The starting design is an antibody Fv modelled against a largely helical patch of a DUF4351 domain-containing protein from Fimbriiglobus ruber.

Starting design: VH: EVQLVQSGAEVKKPGESLKISCKGSGYTFALYQMHWVRQAPGQRLEWMGSIYEPIGFTAYNQKFKDRFVFSLDTSVSTAYLQISSLKAEDTAVYYCARYDPAGLDYWGQGTTVTVSS VL: DIQMTQSPSSVSASVGDRVTITCSASQGVGRGVNWYQQKPGKAPKLLIYHASSLLSGVPSRFSGSGSGTDFTLTISSLQPEDFATYYCQYAGYFPFTFGGGTKLEIK

Target: MEMTESQVVNEWISRGEARGRLVGRRQSLLRLLTKRFSGAVPDEVVRFINEQESPEVLDHWFDAAVEVYTFPQFLAVLKM

Predicted complex (target, then binder):
């Protein structure tokens, strides 16, 4: 059944795409923070964002990073 | 109802160490940033830094990075400021203050530290 | 780091006067400026956040304005209890920095 080989390849592509979307969300959030707040994002915040595996949580953090007025307000949103 | 109560005044000699406590009540202590601000006699307020437990975050004003250490004990809702190798210029009032998204909305009463030979 | 330059360093005014205190940031800070009142021997008290938002419980005679580099605290009709030192604060990012303070004396 030649379809089994195609199923394996499609699954690898799908996992790569899901990982790429996570990396992209993390990078976009970090770039937004740097642009909005005119400074290097603290290492603890970078680590916390890069450890997040939920696209939905990353999207919520991105929305917060757009909406808050100050970096300490954004920091208060970060919790596990 | 929110209160921050700090430990009492300290008189020290140069080279000694001290640890100031700041006990919070009336709110969920571990979910808020705690900030430290000092004021030398007749001088402006000076932000020292902040600590935020939920993400293991600390930030220090560069001026205070070497001899000043923030810590928390959330089991007793208390923040600590430790100062080592005290100098005469460390003579000041030290405040803890809670961060709310509006700003530093509740402050401790201050701890007066006097460092003299 | 953002430097906050506050003026005047002191002001003497009568009850009922309008008082204006200014604060200038070393670079653009949007509206990331707060204002505090400090009475002798007491901790500071937050009055204004985000340049112009009045904290709940603060009298309406206090107002804040400004954006970018130039910020103003105004007391529209000075009361005897307003004798204090006032500080602006950059709070948009770390480090926070305070202005030099303005001592308001009732005279």
């Amino acid at each position: 059944m030649e379809m089994t080989e195609s199923q394996v390849v499609n699954e690898w592509i799908s996992r790569g795409e899901a990982r790429g979307r996570l990396v992209g969300r993390r990078q976009s959030l970090l770039r937004l923070l740097t642009k909005r707040f005119s400074g290097a994002v603290p290492d603890e915040v970078v680590r916390f964002i890069n450890e997040q595996e939920s696209p939905e949580v990353l999207d919520h953090w991105f929305d917060a990073a757009v909406e808050v007025y100050t970096f300490p307000q954004f920091l208060a949103v970060l919790k596990m | 109802e929110v209160q921050l109560v700090q430990s009492g005044a300290e008189v020290k000699k140069p080279g000694e160490s001290l640890k100031i406590s700041c006990k919070g009540s009336g709110y969920t202590f571990a979910l808020y940033q705690m900030h430290w601000v000092r004021q030398a006699p007749g001088q402006r307020l000076e932000w020292m830094g902040s600590i935020y437990e939920p993400i293991g975050f600390t930030a220090y004003n560069q001026k205070f990075k070497d001899r000043f250490v923030f810590s928390l004990d959330t089991s007793v809702s208390t923040a600590y400021l430790q100062i080592s190798s005290l100098k005469a210029e460390d003579t000041a009032v030290y405040y803890c203050a809670r961060y709310d998204p509006a700003g530093l909305d509740y402050w401790g009463q201050g701890t007066t530290v006097t460092v003299s030979s | 780091d953002i430097q906050m330059t506050q003026s005047p360093s002191s002001v003497s005014a009568s009850v009922g006067d309008r008082v204006t205190i200014t604060c200038s940031a070393s670079q653009g800070v949007g509206r990331g400026v707060n204002w505090y009142q400090q009475k002798p021997g007491k901790a500071p008290k937050l009055l204004i956040y985000h340049a112009s938002s009045l904290l709940s419980g603060v009298p309406s005679r206090f107002s804040g304005s400004g954006s970018g580099t130039d910020f103003t605290l105004t007391i529209s009709s000075l009361q005897p209890e307003d004798f204090a030192t006032y500080y602006c604060q950059y709070a948009g990012y770390f480090p926070f920095t305070f202005g030099g303070g303005t001592k308001l004396e009732i005279k």

H: and L: mark the binder's heavy and light chains, each numbered sequentially; target residues have no prefix. H:Y52, H:I55 and H:F57 of CDR-H2 gather around L75, CDR-H3 meets Q73, and CDR-L3 covers F71 and P72.

All structures and outcomes here are computed and would need confirming by experiment. Each design is compared with the parent sequence, the best so far, and its substitutions are dropped unless it improves on that.

## H:P101I and L:Y93I

H:P101 hydrogen-bonds to Q73 through its backbone, while L:Y93 touches F37, G39 and F71 and bonds to the A40 backbone. With isoleucine at both, would the complex be more or less stable? Much less stable, by prediction. No reliable pose emerges to show why.

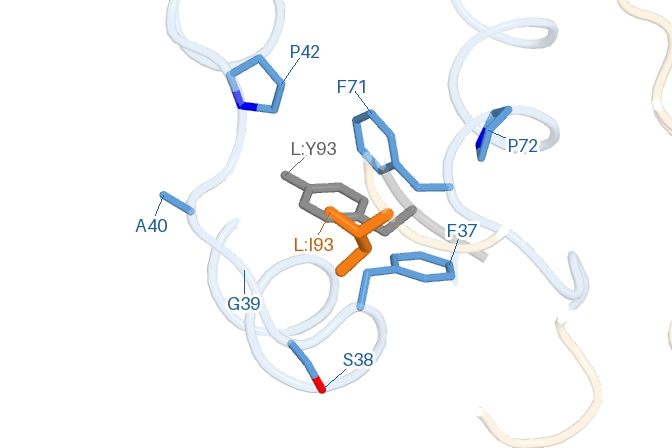
L:Y93I laid onto the parent's pose near F37 and F71, with the old side chain gray, the new one orange and target residues blue. Dashes in these pictures mark polar contacts in a single prediction; the text goes by what most predictions agree on, which may be fewer bonds.

## H:I55P and H:Y99D

H:I55 rests against F48, L75 and L78; H:Y99 lies on P72 and Q73 and hydrogen-bonds to T70. Are proline and aspartate beneficial, detrimental or neutral here? They are predicted to be strongly detrimental, and the pose is uncertain. Both plausibly sacrifice nonpolar packing.

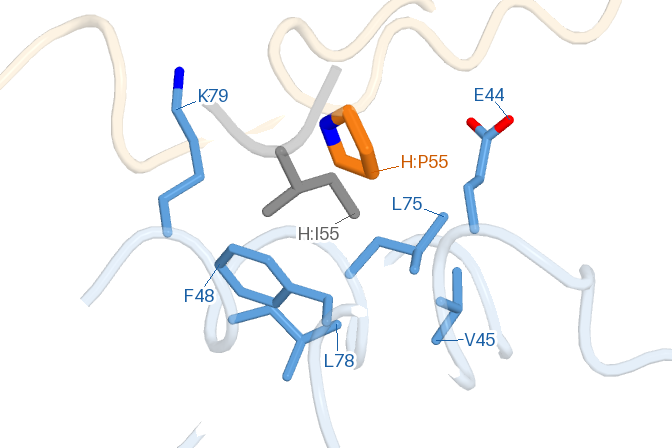
H:I55P beside F48, L75 and L78.

## H:I55W and H:T58H

H:I55 occupies that hydrophobic patch, whereas H:T58 only grazes E44. Do larger side chains weaken or strengthen binding? They weaken predicted binding sharply. Tryptophan may crowd the patch, but there is no dependable structure to check.

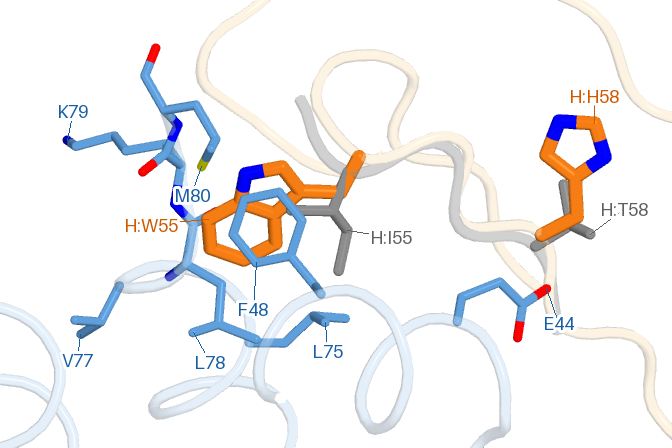
H:I55W and H:T58H overlaid on the parent's pose near E44, F48 and L78.

## H:Y99E and L:Y93N

These tyrosines sit against P72 and F71, respectively. Is trading both for smaller polar residues harmful or helpful? Harmful, the model says, and it cannot place the binder confidently. Either substitution could be responsible.

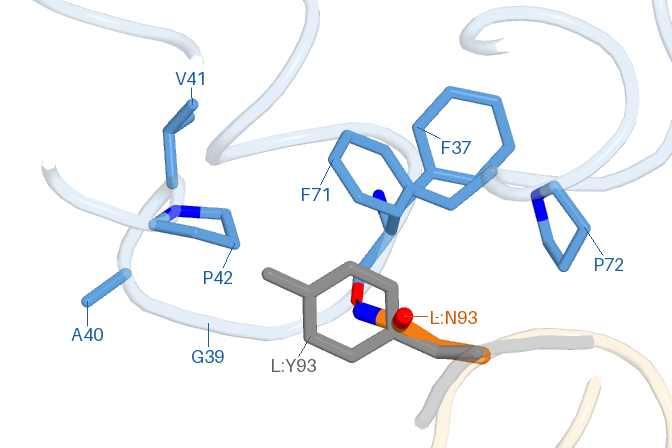
L:Y93N beside F37, A40 and F71.

## H:T58Y and L:Y93P

H:T58 skims E44, and L:Y93 bonds to the A40 backbone. How do tyrosine and proline in their places change binding? They erode predicted binding severely, leaving the pose unresolved. Proline offers no hydrogen-bond donor and might distort CDR-L3.

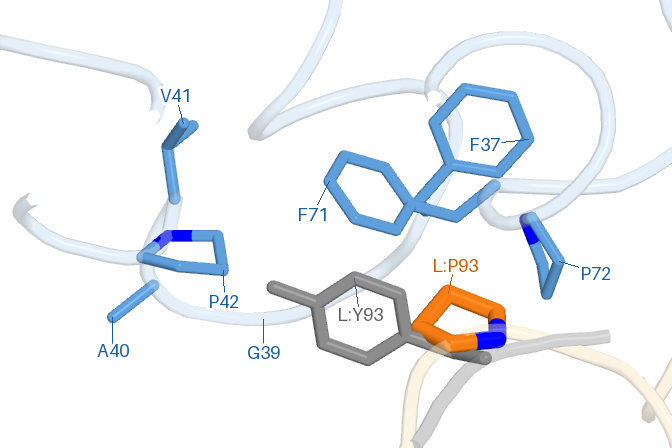
L:Y93P placed on the parent's pose near F37, A40 and F71.

## L:S52T and L:Y93N

L:S52 has no steady partner on the target, while L:Y93 spans F37, G39, A40 and F71. Would you expect this pair to improve, impair or maintain binding? It improves predicted binding, and this design becomes the parent sequence.

L:N93 still touches F71 and now hydrogen-bonds to the F37 backbone, which may suit a short amide. L:T52 makes no steady contact, though an indirect contribution is possible. The result also casts suspicion on H:Y99E in the earlier pairing.

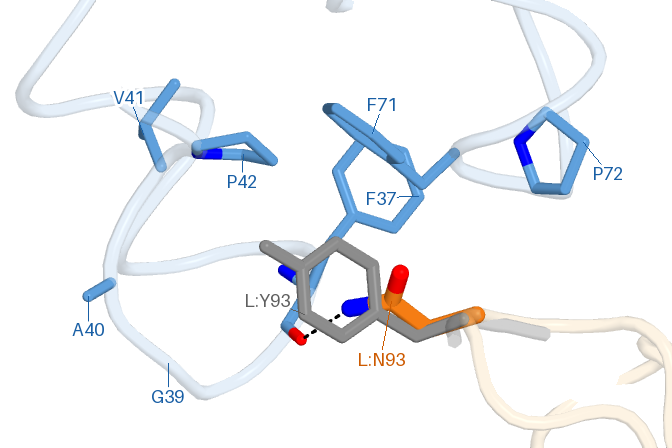
L:Y93N among F37, G39 and F71.

## H:Y99T and L:F94V

H:Y99 engages T70, P72 and Q73, and L:F94 covers F71, P72 and L75. Would small branched residues make the complex more or less stable? Far less stable in the model, with no trustworthy pose. Removing two rings from around P72 probably leaves it poorly enclosed.

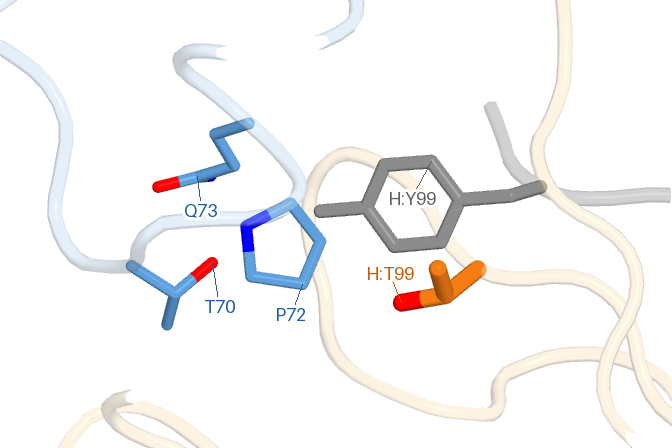
H:Y99T beside T70, P72 and Q73.

## H:Y52S and H:F57Y

H:Y52 touches L75 and A76 and bonds to the A76 and L78 backbones; H:F57 meets P42, E44, V45 and L75. Would you call these substitutions beneficial, detrimental or neutral? Highly detrimental, as computed. The pose is unsettled, but serine seems too short to do the tyrosine's work.

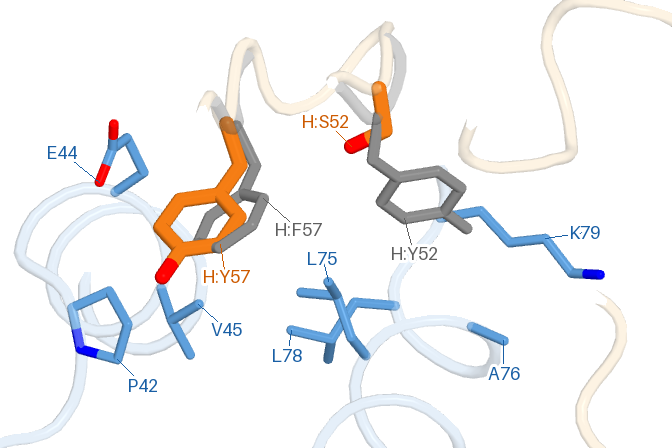
H:Y52S and H:F57Y overlaid on the parent's pose near P42, L75 and A76.

## H:I55V and H:Y99R

H:I55 reaches F48, L75 and L78, and H:Y99 leans on P72 and Q73. Does shortening one and charging the other weaken or strengthen binding? Modelled binding weakens greatly. With no clear pose, the two effects cannot be separated.

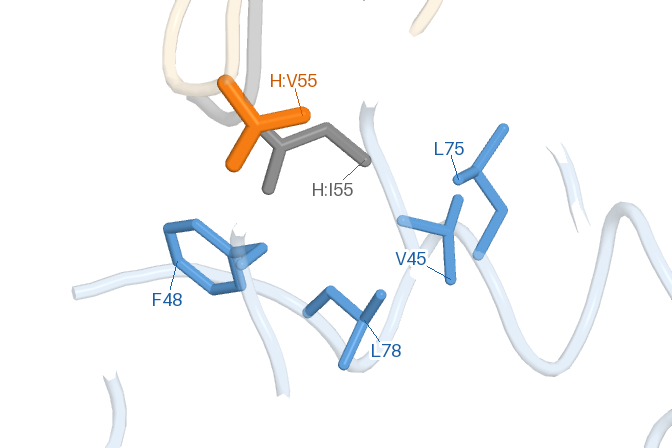
H:I55V laid onto the parent's pose near F48, L75 and L78.

## H:Q33M and H:P54V

H:Q33 bonds to the P72 backbone and touches L75, while H:P54 rests on K79. Are methionine and valine harmful or helpful? Helpful, by prediction, and both join the parent sequence.

H:M33 gives up the hydrogen bond and nestles against P72, L75 and A76, nonpolar residues that probably suit it better than they suit an amide. H:V54 stays on K79 and may let the loop shift: H:Y52 now bonds to the L75 backbone, releasing A76 and L78, and H:I55 leaves L75. Neither substitution can take sole credit.

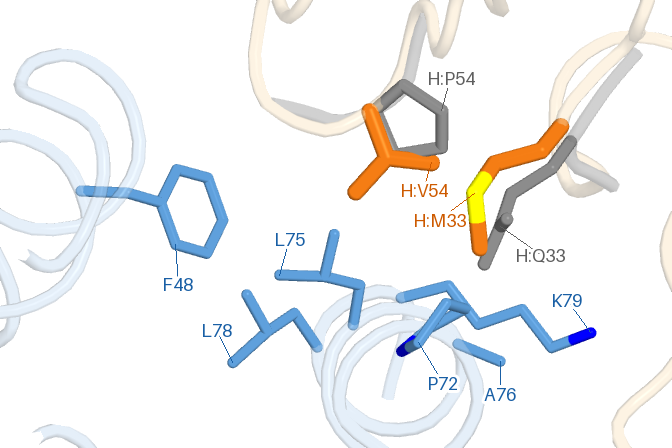
H:Q33M and H:P54V beside P72, L75, A76 and K79.

## H:V54P and L:R31N

H:V54 touches K79, and in this parent L:R31 lies against Y69 and hydrogen-bonds to it. What do the restored proline and an asparagine do to binding? They erode it badly in the model.

H:P54 keeps the K79 contact and H:Y99 regains a bond to T70, but L:N31 loses Y69. Asparagine is probably too short to reach, although proline may share the blame.

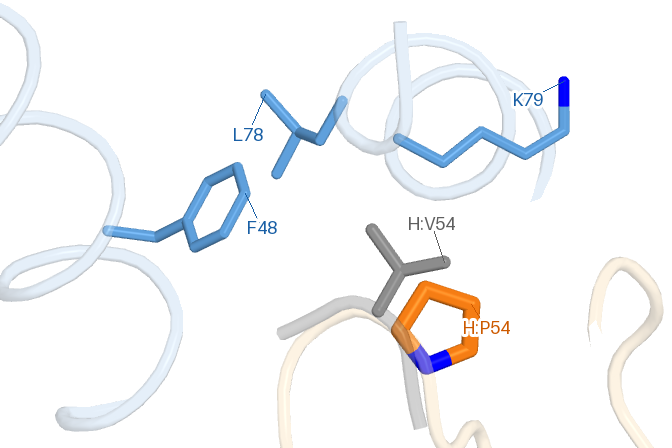
H:V54P beside F48, L78 and K79.

## H:F57V and H:Y99F

H:F57 covers P42, E44 and L75; H:Y99 touches P72 and bonds to the Q73 backbone. Should these substitutions improve, impair or maintain binding? They are expected to impair it heavily, and no firm pose appears. The lost ring at H:57, the lost hydroxyl at H:99, or both could matter.

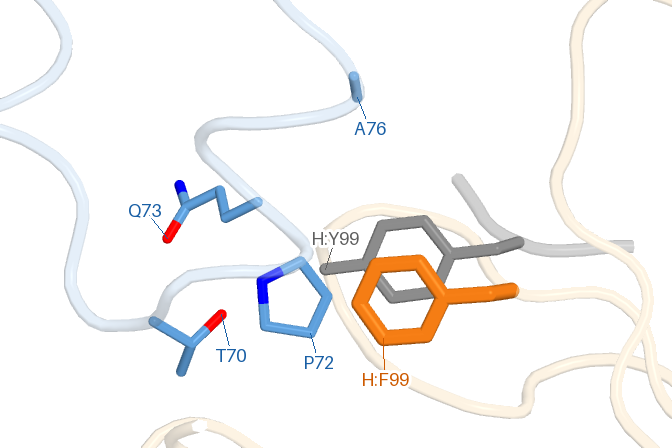
H:Y99F beside T70, P72 and Q73.

## H:Y52A and H:Y99R

These tyrosines bond to the backbones of L75 and Q73, respectively. With alanine and arginine instead, is the complex more or less stable? Much less stable, as computed, and its geometry is uncertain. Both sites may need a ring that packs while its hydroxyl bonds.

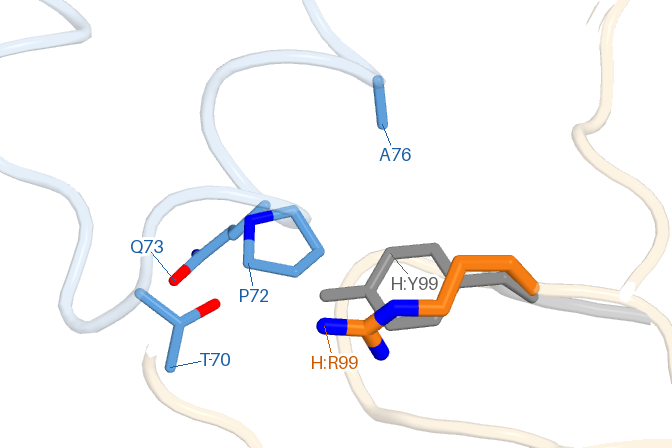
H:Y99R placed on the parent's pose near P72 and Q73.

## H:V54G and H:I55F

H:V54 meets K79, and H:I55 meets F48 and L78. Are glycine and phenylalanine beneficial, detrimental or neutral? Markedly detrimental, by prediction.

Yet the H:G54 backbone bonds to K79, and H:F55 adds L75 and K79 to its contacts. Meanwhile H:Y52 moves from L75 to K79, and H:F57 loses E44. A bulkier residue on a looser loop may gain contacts at its neighbours' expense.

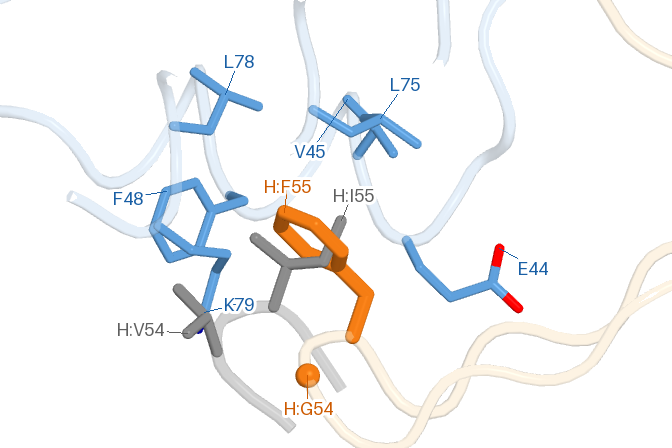
H:V54G and H:I55F beside F48, L75, L78 and K79.

## H:Y32L and H:Y52F

H:Y32 only brushes K79, while H:Y52 sits on L75 and bonds to its backbone. Are leucine and phenylalanine harmful or helpful? Harmful in the model.

H:L32 has no steady contact, and H:F52 keeps the packing without the bond. Although H:Y99 regains T70, the missing hydroxyl is a plausible cost, perhaps alongside the change at H:32.

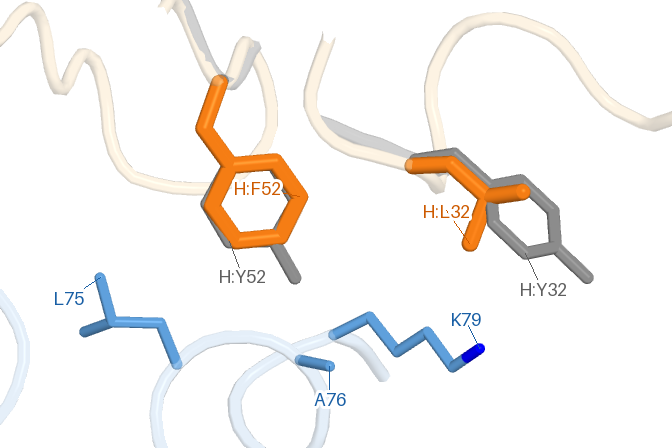
H:Y32L and H:Y52F beside L75, A76 and K79.

## H:F57Y and H:P101K

H:F57 lies across P42, E44 and L75, and H:P101 now touches A76. How do tyrosine and lysine change binding? They boost predicted binding, and both are kept.

H:Y57 retains the same partners and H:K101 only grazes Q73 and A76, so the contacts do not explain the gain. Tolerance of H:Y57 here suggests that H:Y52S drove their earlier joint loss.

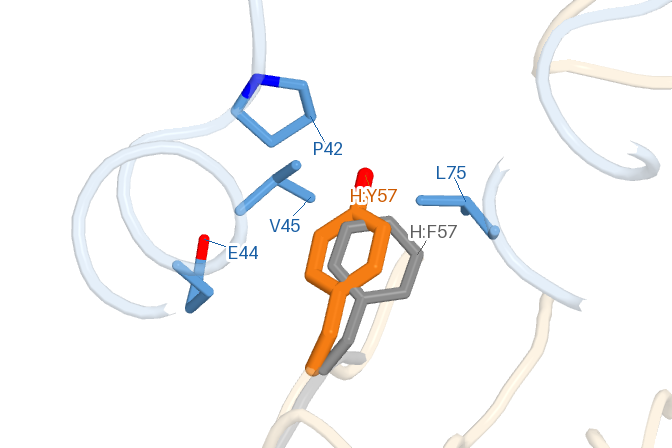
H:F57Y beside P42, E44 and L75.

## What this target wants

The best design carries H:Q33M, H:P54V, H:F57Y, H:P101K, L:S52T and L:Y93N. It is predicted to be far better than the start, with a confidently modelled interface.

Final design: VH: EVQLVQSGAEVKKPGESLKISCKGSGYTFALYMMHWVRQAPGQRLEWMGSIYEVIGYTAYNQKFKDRFVFSLDTSVSTAYLQISSLKAEDTAVYYCARYDKAGLDYWGQGTTVTVSS VL: DIQMTQSPSSVSASVGDRVTITCSASQGVGRGVNWYQQKPGKAPKLLIYHATSLLSGVPSRFSGSGSGTDFTLTISSLQPEDFATYYCQYAGNFPFTFGGGTKLEIK

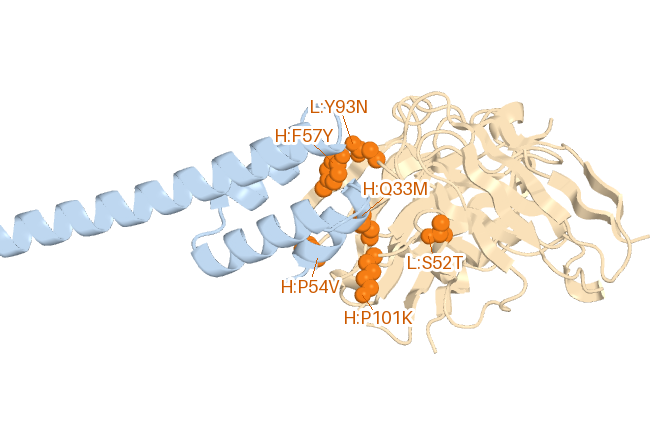
The whole final complex, with the target pale blue, the binder pale orange and side chains that differ from the start as orange spheres.

The predictions favor nonpolar cover over P72 and L75, supplied by H:M33, L:F94 and L:F96, with an aromatic ring at H:57 and isoleucine at H:55 against F48 and L78. They also favor tyrosines at H:52 and H:99, which combine packing with hydrogen bonds to the target's backbone.

Around that core, the preferred design bonds L:R31 to Y69, L:H50 to Q73, L:N93 to the F37 backbone and the L:G92 backbone to that of F71, while H:L31 and H:V54 flank K79.

The predictions discourage replacing H:Y52 or H:Y99, resizing H:I55, shrinking H:57 or L:F94, shortening L:R31, and putting isoleucine or proline at L:93. Because the substitutions come in pairs, each single-position preference remains an inference.